Researcher: The target is a bacterial polymerase nucleotidyl transferase domain-containing protein, with the sequence: MSKPSLTRDEAIRRLQTVEPEIRRLGVRRLALFGSVLRNEARPDSDVDVLVEFAPAEKTFDRFMALADLLEDTLEHRVEVVTTEALSPFIGPHILAEATDVLRAA

The starting binder is a nanobody, numbered sequentially along its chain: QVQLVESGGGLVQAGGSLRLSCAASGFTVSSRATYWYRQAPGKEREWVAAIYRRDGLIEYADSVKGRFTISRDNAKNTVYLQMNSLKPEDTAVYYCYVRVGGEYWGQGTQVTVSA

This is the structural model for those sequences.
């Protein structure tokens, strides 16, 4: 049975069910962007997620655990983009389209 | 079948440069984030740099910012790590890494920086 396309609302709903686990990994903010946010995802689309780790919380183990958690939760491939990846030229576009799922506490 | 093959490592004096290559097969490098990690003897594997699917999204560890540049050649299906101003503390085995329905690591390439 092929996997259906992931909708924006379904992605948000699933991510909210694991919010405590996400925050336990040091994540301060998590947002959606890309095709899932726009409800244009295909069944084979990756889910684009923008993540801000709290200061000094980003480690190899935590990044890997986050990727595993998100892929298990969404049942789709997930590309985790950290806020450090945002350049002055690309960042405003990403930030303008991104929708927070987990806001900074 | 996903494979990653690193190359370009070697021995270089401090202040020198090396360019590492990660040749990919079984997936298209433009369809996934690709990461460089390194592991020095007796230390944990640490993240070095990432190049994401969307053009222009690039990230570096604080320890290498301004010295290392990650890039991608879609025609050759290869990701590169240009390492400039090398220091002895950059000595490590360098690995490329991707998630494509699972975790895939290359075999690694040794970089040794002498004082």
């Amino acid at each position: 049975m092929s996997k259906p396309s992931l909708t924006r609302d379904e992605a948000i709903r699933r991510l909210q069910t694991v919010e405590p686990e996400i925050r336990r990994l040091g994540v301060r903010r998590l947002a959606l962007f890309g095709s899932v946010l726009r409800n244009e995802a295909r069944p084979d689309s990756d889910v684009d997620v923008l993540v801000e780790f709290a200061p000094a919380e980003k480690t190899f183990d935590r990044f890997m655990a986050l990727a595993d958690l998100l892929e298990d939760t969404l049942e789709h491939r997930v590309e985790v983009v950290t806020t450090e990846a945002l350049s002055p030229f690309i960042g405003p576009h990403i930030l303008a389209e991104a929708t927070d799922v987990l806001r900074a506490a | 079948q996903v494979q990653l093959v690193e190359s370009g490592g070697g021995l270089v004096q401090a202040g020198g440069s090396l360019r590492l290559s990660c040749a990919a097969s079984g997936f298209t490098v433009s369809s996934r984030a690709t990461y460089w990690y390194r592991q020095a003897p007796g230390k944990e594997r640490e993240w070095v740099a990432a190049i994401y699917r969307r053009d222009g999204l690039i990230e570096y560890a604080d320890s290498v910012k301004g010295r290392f540049t990650i890039s991608r050649d879609n025609a050759k299906n290869t990701v590169y790590l240009q390492m400039n101003s090398l220091k002895p503390e950059d000595t490590a085995v360098y690995y490329c890494y991707v998630r494509v329905g699972g975790e895939y690591w290359g075999q690694g390439t040794q970089v040794t920086v002498s004082a």

Modeller: All structures and binding outcomes here are computational predictions, not measurements.

Researcher: In round one, suppose the binder receives Arg53Ser and Arg99Lys. Arg53 in CDR2 forms salt bridges with the target's Asp46, Asp48 and Glu79, plus a backbone hydrogen bond to Glu79. Arg99 in CDR3 rests against the target's Ala67 and pairs with Asp68 and Glu71. What would happen to binding?

Modeller: It is predicted to weaken, so the starting design remains the parent sequence, our best so far. The variant has no reliable placement. Serine gives up a charge facing three carboxylates, while lysine keeps its charge in a different shape, but this round cannot separate their effects.

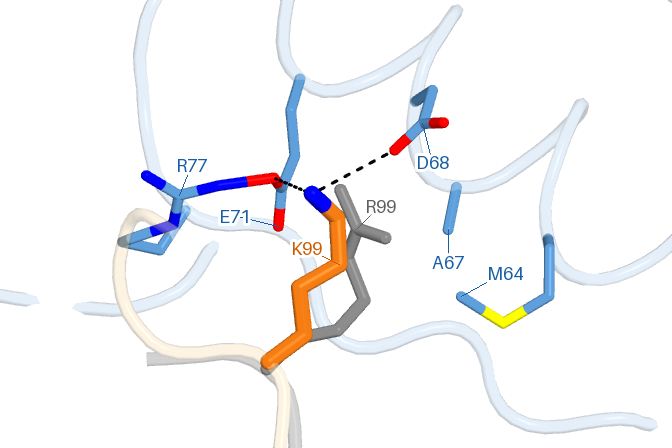
Arg99Lys near the target's Ala67, Asp68 and Glu71, with the old side chain gray, the new one orange and target residues blue. Each close-up shows one of several predicted models, with close polar atoms joined by dashes; the description keeps to bonds found in a majority of the models.

Researcher: Give me a call on Arg53Tyr alone, at that same cluster of target acids: keep, cut or indifferent?

Modeller: Cut; predicted binding worsens, and the model cannot settle on a pose. Tyrosine can donate a hydrogen bond, but it probably cannot replace a positive group shared among three negative ones.

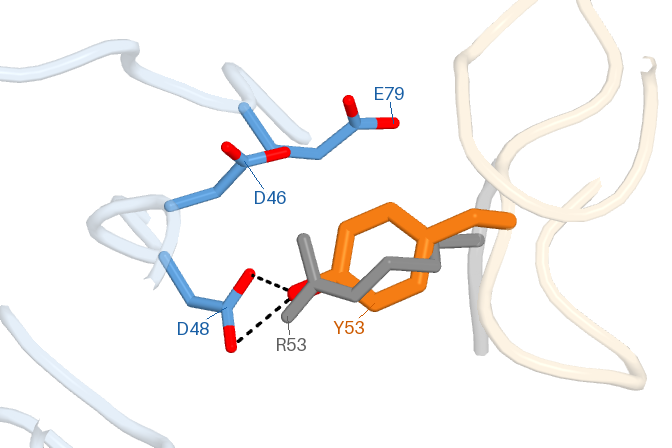
Arg53Tyr with the target's Asp46, Asp48 and Glu79.

Researcher: The binder's Leu57, in CDR2, lies against the target's Val81, Leu86, Ile90 and Ile94. Leu57Ala would impair recognition. True?

Modeller: True, recognition is predicted to suffer, and no dependable complex emerges. Those four residues form a hydrophobic patch, which alanine's single methyl is probably too small to cover.

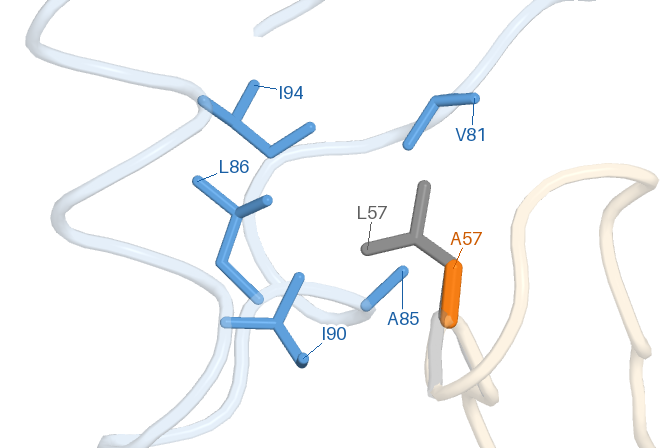
Leu57Ala, laid onto the parent's pose, with the target's Val81, Leu86, Ile90 and Ile94.

Researcher: Glu59 in CDR2 forms a salt bridge with the target's Lys58, hydrogen-bonds to Thr82 and touches Thr82, Ala85 and the like-charged Glu84. Would the binder bind better or worse after Glu59Lys?

Modeller: Worse, by the prediction, with the pose left uncertain. Lysine might suit the target's Glu84, but it would trade attraction to Lys58 for repulsion and could not accept a hydrogen bond from Thr82.

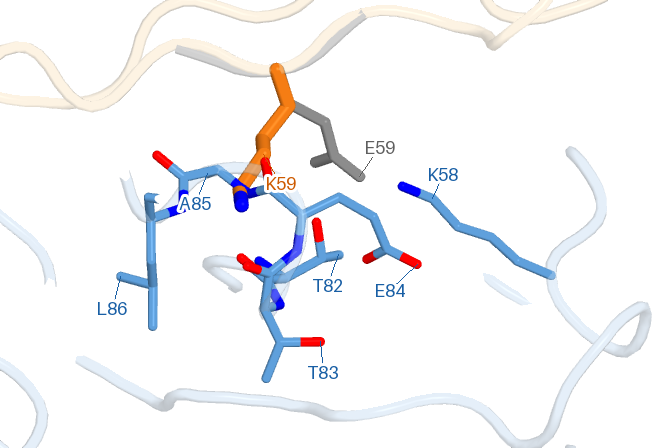
Glu59Lys, laid onto the parent's pose, with the target's Lys58, Thr82, Glu84 and Ala85.

Researcher: Ala33 in CDR1 sits against Glu79, on a strand of the target. Does Ala33Gly do anything to binding?

Modeller: Yes, it greatly strengthens predicted binding, and this variant becomes the parent sequence. Gly33 makes a backbone hydrogen bond to Glu79. The binder's Trp47 also gains contact with the target's Phe63, and its Tyr97 with Phe60. Removing the methyl may let the backbone approach Glu79 and the whole binder seat more closely.

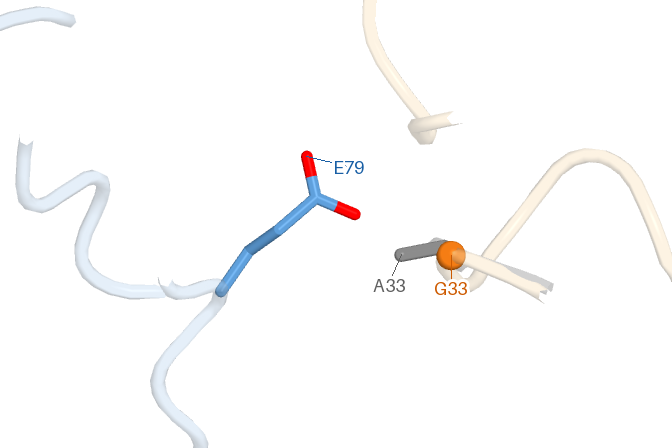
Ala33Gly beside the target's Glu79.

Researcher: Suppose we introduce Arg54Asn and Arg99Asn. Arg54 in CDR2 leans on the target's Ile94 and pairs with Glu97, while Arg99 contacts Ala67 and bridges Asp68 and Glu71. What happens?

Modeller: Binding is expected to weaken sharply, with no trustworthy pose. Asparagine is short and neutral, so salt bridges to two separate target helices would go at once. I cannot divide the cost between the substitutions.

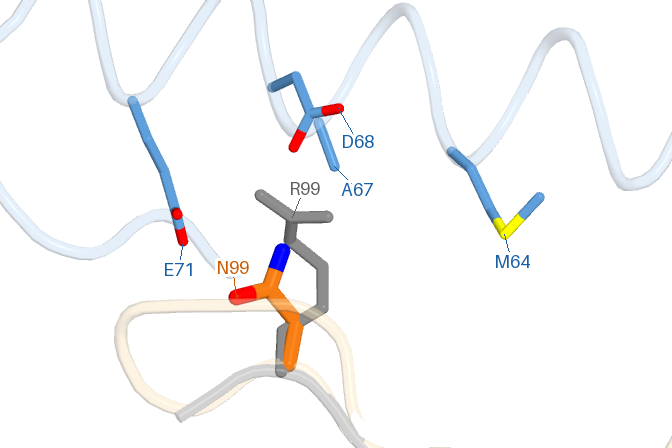
Arg99Asn, laid onto the parent's pose, with the target's Ala67, Asp68 and Glu71.

Researcher: Arg32 in CDR1 pairs with the target's Asp46, and also lies against the positively charged Arg77. Keep or cut Arg32His?

Modeller: Cut; predicted binding is far worse. His32 only grazes the target's Asp46, Arg77 and Glu79. The binder's Arg54 picks up the target's Phe33, but its Tyr97 loses Phe60. Histidine is shorter and mostly neutral, so the lost salt bridge apparently outweighs any relief from repulsion.

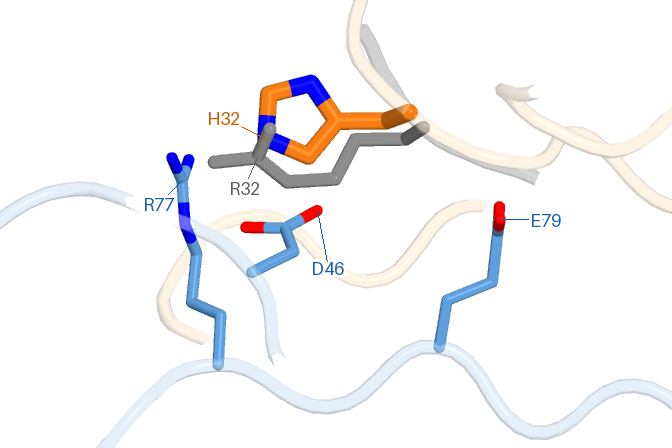
Arg32His with the target's Asp46, Arg77 and Glu79.

Researcher: Tyr52 in CDR2 covers the target's Glu79, Val81 and Ala85. Is it true that Tyr52His would impair recognition?

Modeller: Yes, severely in the prediction, and the binder finds no convincing position. The smaller, more polar ring may cover Val81 and Ala85 poorly.

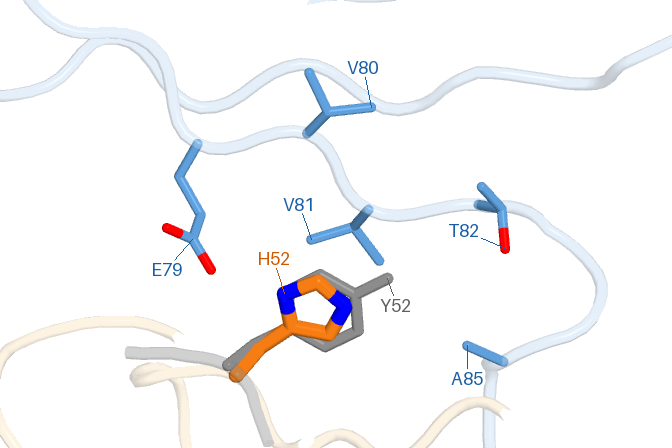
Tyr52His with the target's Glu79, Val81 and Ala85.

Researcher: The binder's Tyr35, in CDR1, meets Phe60 and Phe63 on a target helix. Better or worse after Tyr35Ile?

Modeller: Much worse, as modelled, and without a reliable pose. Isoleucine is hydrophobic, but its short, branched side chain probably lacks the reach and flat face that suit two aromatic rings.

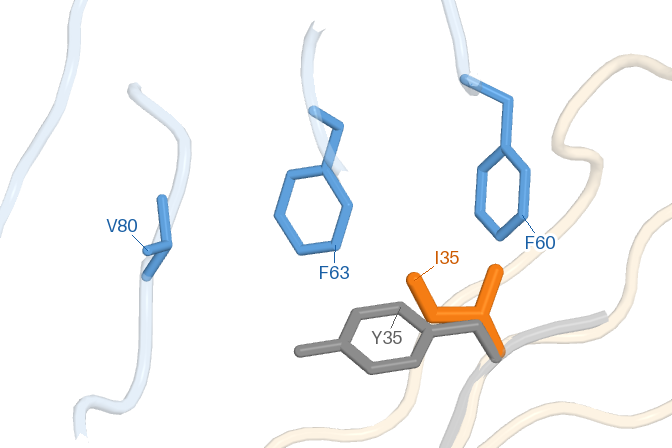
Tyr35Ile, laid onto the parent's pose, with the target's Phe60 and Phe63.

Researcher: Back at the binder's Tyr52, over the target's Glu79, Val81 and Ala85, does Tyr52Trp change anything?

Modeller: Yes, it weakens predicted binding greatly, and the placement becomes uncertain. The larger double ring may not fit there. With histidine also disfavored, the site seems to need something more specific than an aromatic ring.

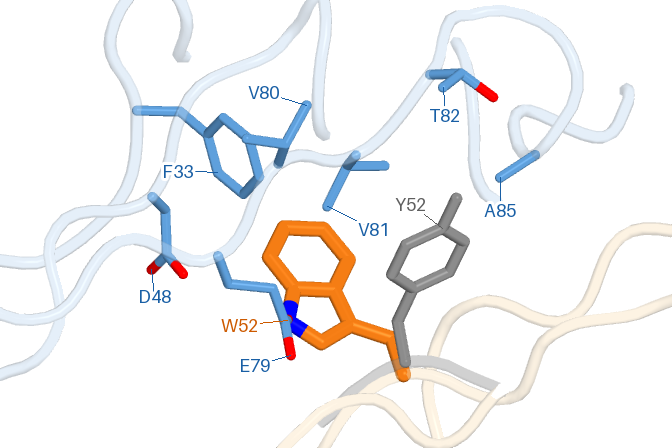
Tyr52Trp with the target's Glu79, Val81 and Ala85.

Researcher: Suppose Tyr52Phe, which presents the same ring to those target residues without the hydroxyl. What would binding do?

Modeller: It is predicted to fall steeply, again with no settled pose. That points to the hydroxyl, perhaps as a polar group none of the three replacements puts in the same place. But Tyr52 shows no hydrogen bond to the target, so the contacts don't explain it.

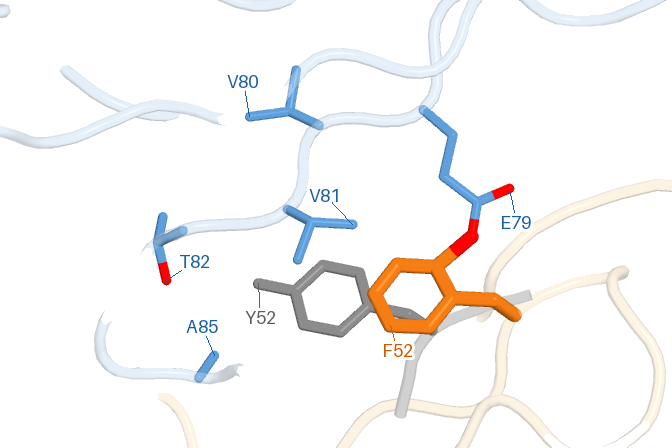
Tyr52Phe with the target's Glu79, Val81 and Ala85.

Researcher: What is your call on Asp55Glu with Gly102Arg? Asp55 in CDR2 just brushes the target's Ile90, and Gly102 in CDR3 has no lasting contact with the target.

Modeller: Keep; predicted binding improves, and both substitutions join Gly33 in the parent sequence. Glu55 still only brushes Ile90, and Arg102 finds no consistent partner, so the contacts offer no explanation. Extra positive charge might suit this acid-rich surface, but neither substitution can be credited alone.

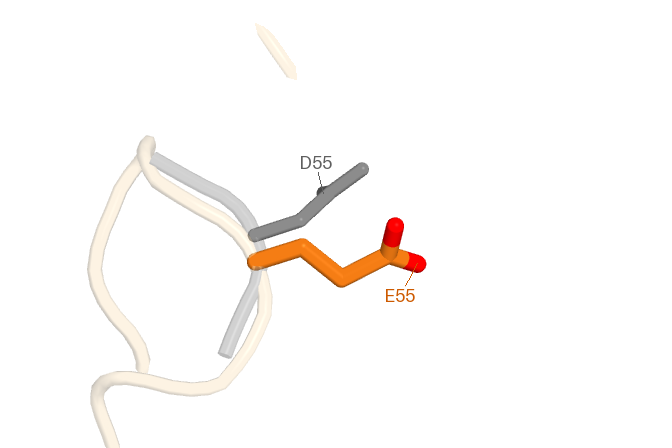
Asp55Glu, with no target residue near enough to be drawn.

Researcher: The binder's Arg99 still touches the target's Ala67 and Asp68 and bridges Asp68 and Glu71. Arg99Lys on its own would impair recognition. True?

Modeller: True, the prediction is weaker, so arginine stays. Lys99 retains both salt bridges and lies against Ala67 and Glu71, while the binder's Glu103 gains contact with the target's Met64. Little is visibly lost, though arginine's broad, flat guanidinium may engage two carboxylates better than lysine's compact amine.

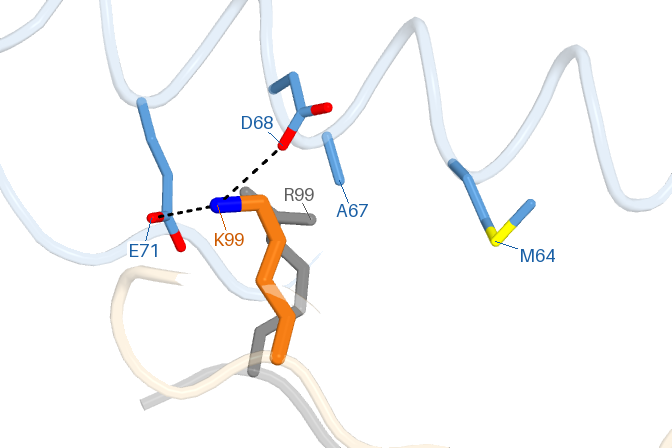
Arg99Lys with the target's Met64, Ala67, Asp68 and Glu71.

Researcher: And Arg54Asn alone, replacing the arginine that meets the target's Ile94 and Glu97: better or worse?

Modeller: Worse, according to the model. Asn54 loses both contacts and merely skims the target's Ile90. The binder's Leu57 gains contact with Ile94, and its Arg53 rests against Glu79, apparently without making up the loss. Arginine probably suits this helix by offering a long nonpolar stem to Ile94 and a charged tip to Glu97.

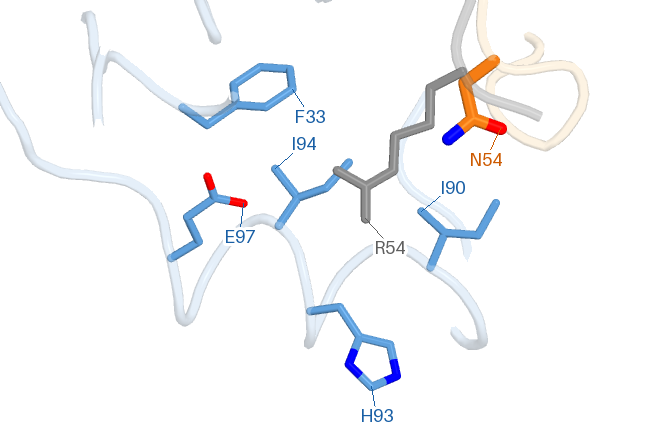
Arg54Asn with the target's Ile90, Ile94 and Glu97.

Researcher: Gly56 in CDR2 lightly touches the target's Ile90, and Tyr97 in CDR3 lies against Phe60 and Met64. Do Gly56Ser and Tyr97Trp together affect binding?

Modeller: Yes, predicted binding weakens a great deal. Ser56 sits against the target's Ile90, Trp97 adds Phe63 to the existing contacts, and the binder's Leu57 reaches Ile94. However, its Arg54 loses Ile94 and the Glu97 salt bridge, and its Arg99 loses Ala67. Added bulk may shift the binder away from useful contacts, although either substitution could be responsible.

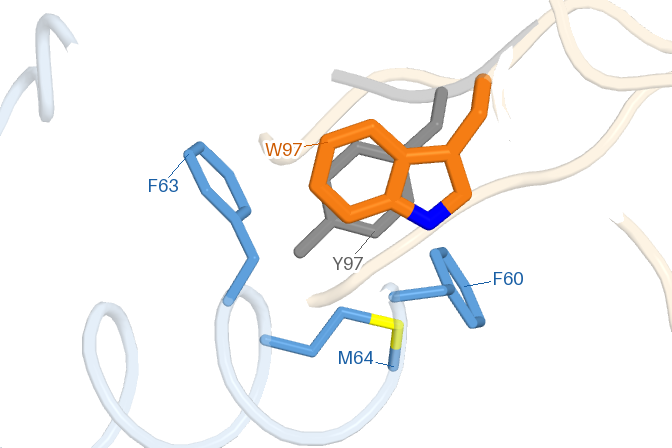
Tyr97Trp with the target's Phe60, Phe63 and Met64.

Researcher: Suppose the binder's Gly56, at the fringe of the target's Ile90, is the only residue changed, with Gly56Asn. What happens?

Modeller: Binding is expected to weaken. Asn56 makes fuller contact with Ile90, but a polar amide is a poor partner for a hydrocarbon side chain. The loop may also prefer glycine's flexibility.

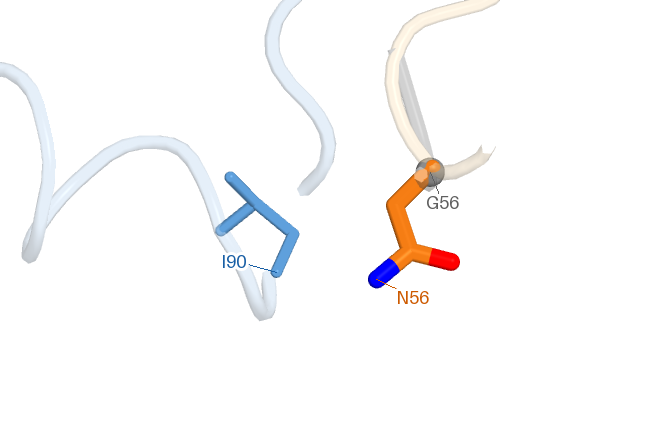
Gly56Asn beside the target's Ile90.

Researcher: Give me a call on Arg99Leu, where the binder faces the target's Ala67, Asp68 and Glu71.

Modeller: Cut; predicted binding is much worse, and no credible pose appears. Leucine could suit Ala67 but offers nothing to the two acids. Lysine's smaller penalty suggests that charge matters most here, with shape refining the fit.

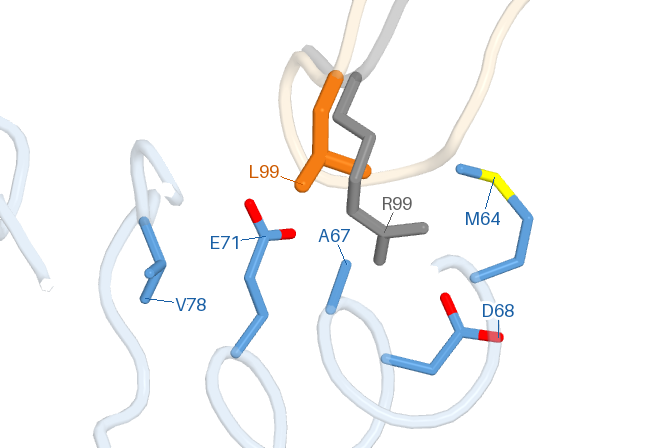
Arg99Leu with the target's Ala67, Asp68 and Glu71.

Researcher: Consider Tyr52Phe with Gly101Arg. Tyr52 covers the target's Glu79, Val81 and Ala85, while Gly101 in CDR3 grazes Glu71 and Arg77. The pair would impair recognition. True?

Modeller: True, the predicted loss is large. Phe52 keeps tyrosine's contacts, and Arg101 has no stable target partner. The binder's Leu57 gains the target's Ile94, but its Arg32 loses the Asp46 salt bridge, Tyr35 loses Phe60 and Arg45 loses Met64. Tyr52Phe alone was already strongly disfavored on an earlier parent, so it may account for this; the effect of Gly101Arg is unresolved.

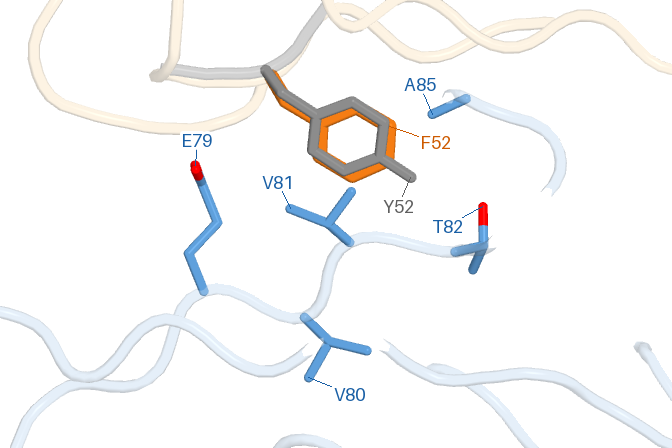
Tyr52Phe with the target's Glu79, Val81 and Ala85.

Researcher: Which design comes out best overall?

Modeller: The one carrying Ala33Gly, Asp55Glu and Gly102Arg. It is predicted to bind far better than the start, with moderate confidence in its interface. Its sequence is: QVQLVESGGGLVQAGGSLRLSCAASGFTVSSRGTYWYRQAPGKEREWVAAIYRREGLIEYADSVKGRFTISRDNAKNTVYLQMNSLKPEDTAVYYCYVRVGREYWGQGTQVTVSA

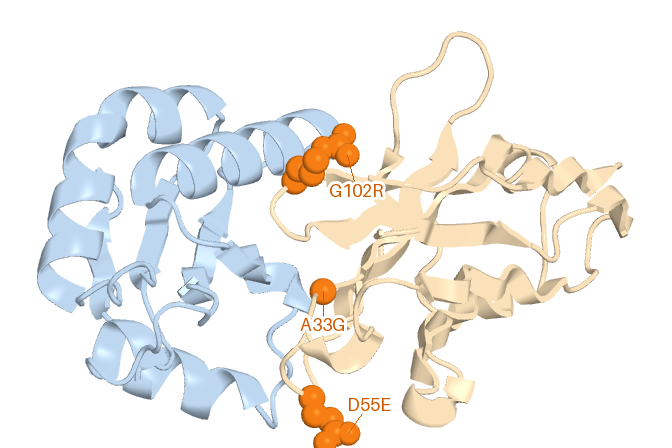
The final complex, with the target pale blue, the binder pale orange and side chains that differ from the start shown as orange spheres.

Researcher: What does this target want from a binder?

Modeller: The predictions favor arginines facing its acids: binder position 32 at Asp46, 53 at Asp46, Asp48 and Glu79, 54 at Glu97, and 99 at Asp68 and Glu71. Position 59 instead favors glutamate, facing the target's Lys58 and Thr82. Glycine at 33 allows a backbone hydrogen bond to Glu79.

The target's Phe60, Phe63 and Met64 are met by the binder's aromatic Tyr35, Tyr37, Trp47 and Tyr97, though only position 35 was changed alone. The patch around the target's Val81 favors a hydrophobic side chain of leucine's size at 57, and specifically tyrosine at 52.

The predictions argue against removing or reversing the paired charges, shrinking the hydrophobic contacts or replacing the binder's Gly56. They also caution against assuming that a similar side chain will do, since lysine at 99 and phenylalanine at 52 both fall short even when they keep much the same contacts.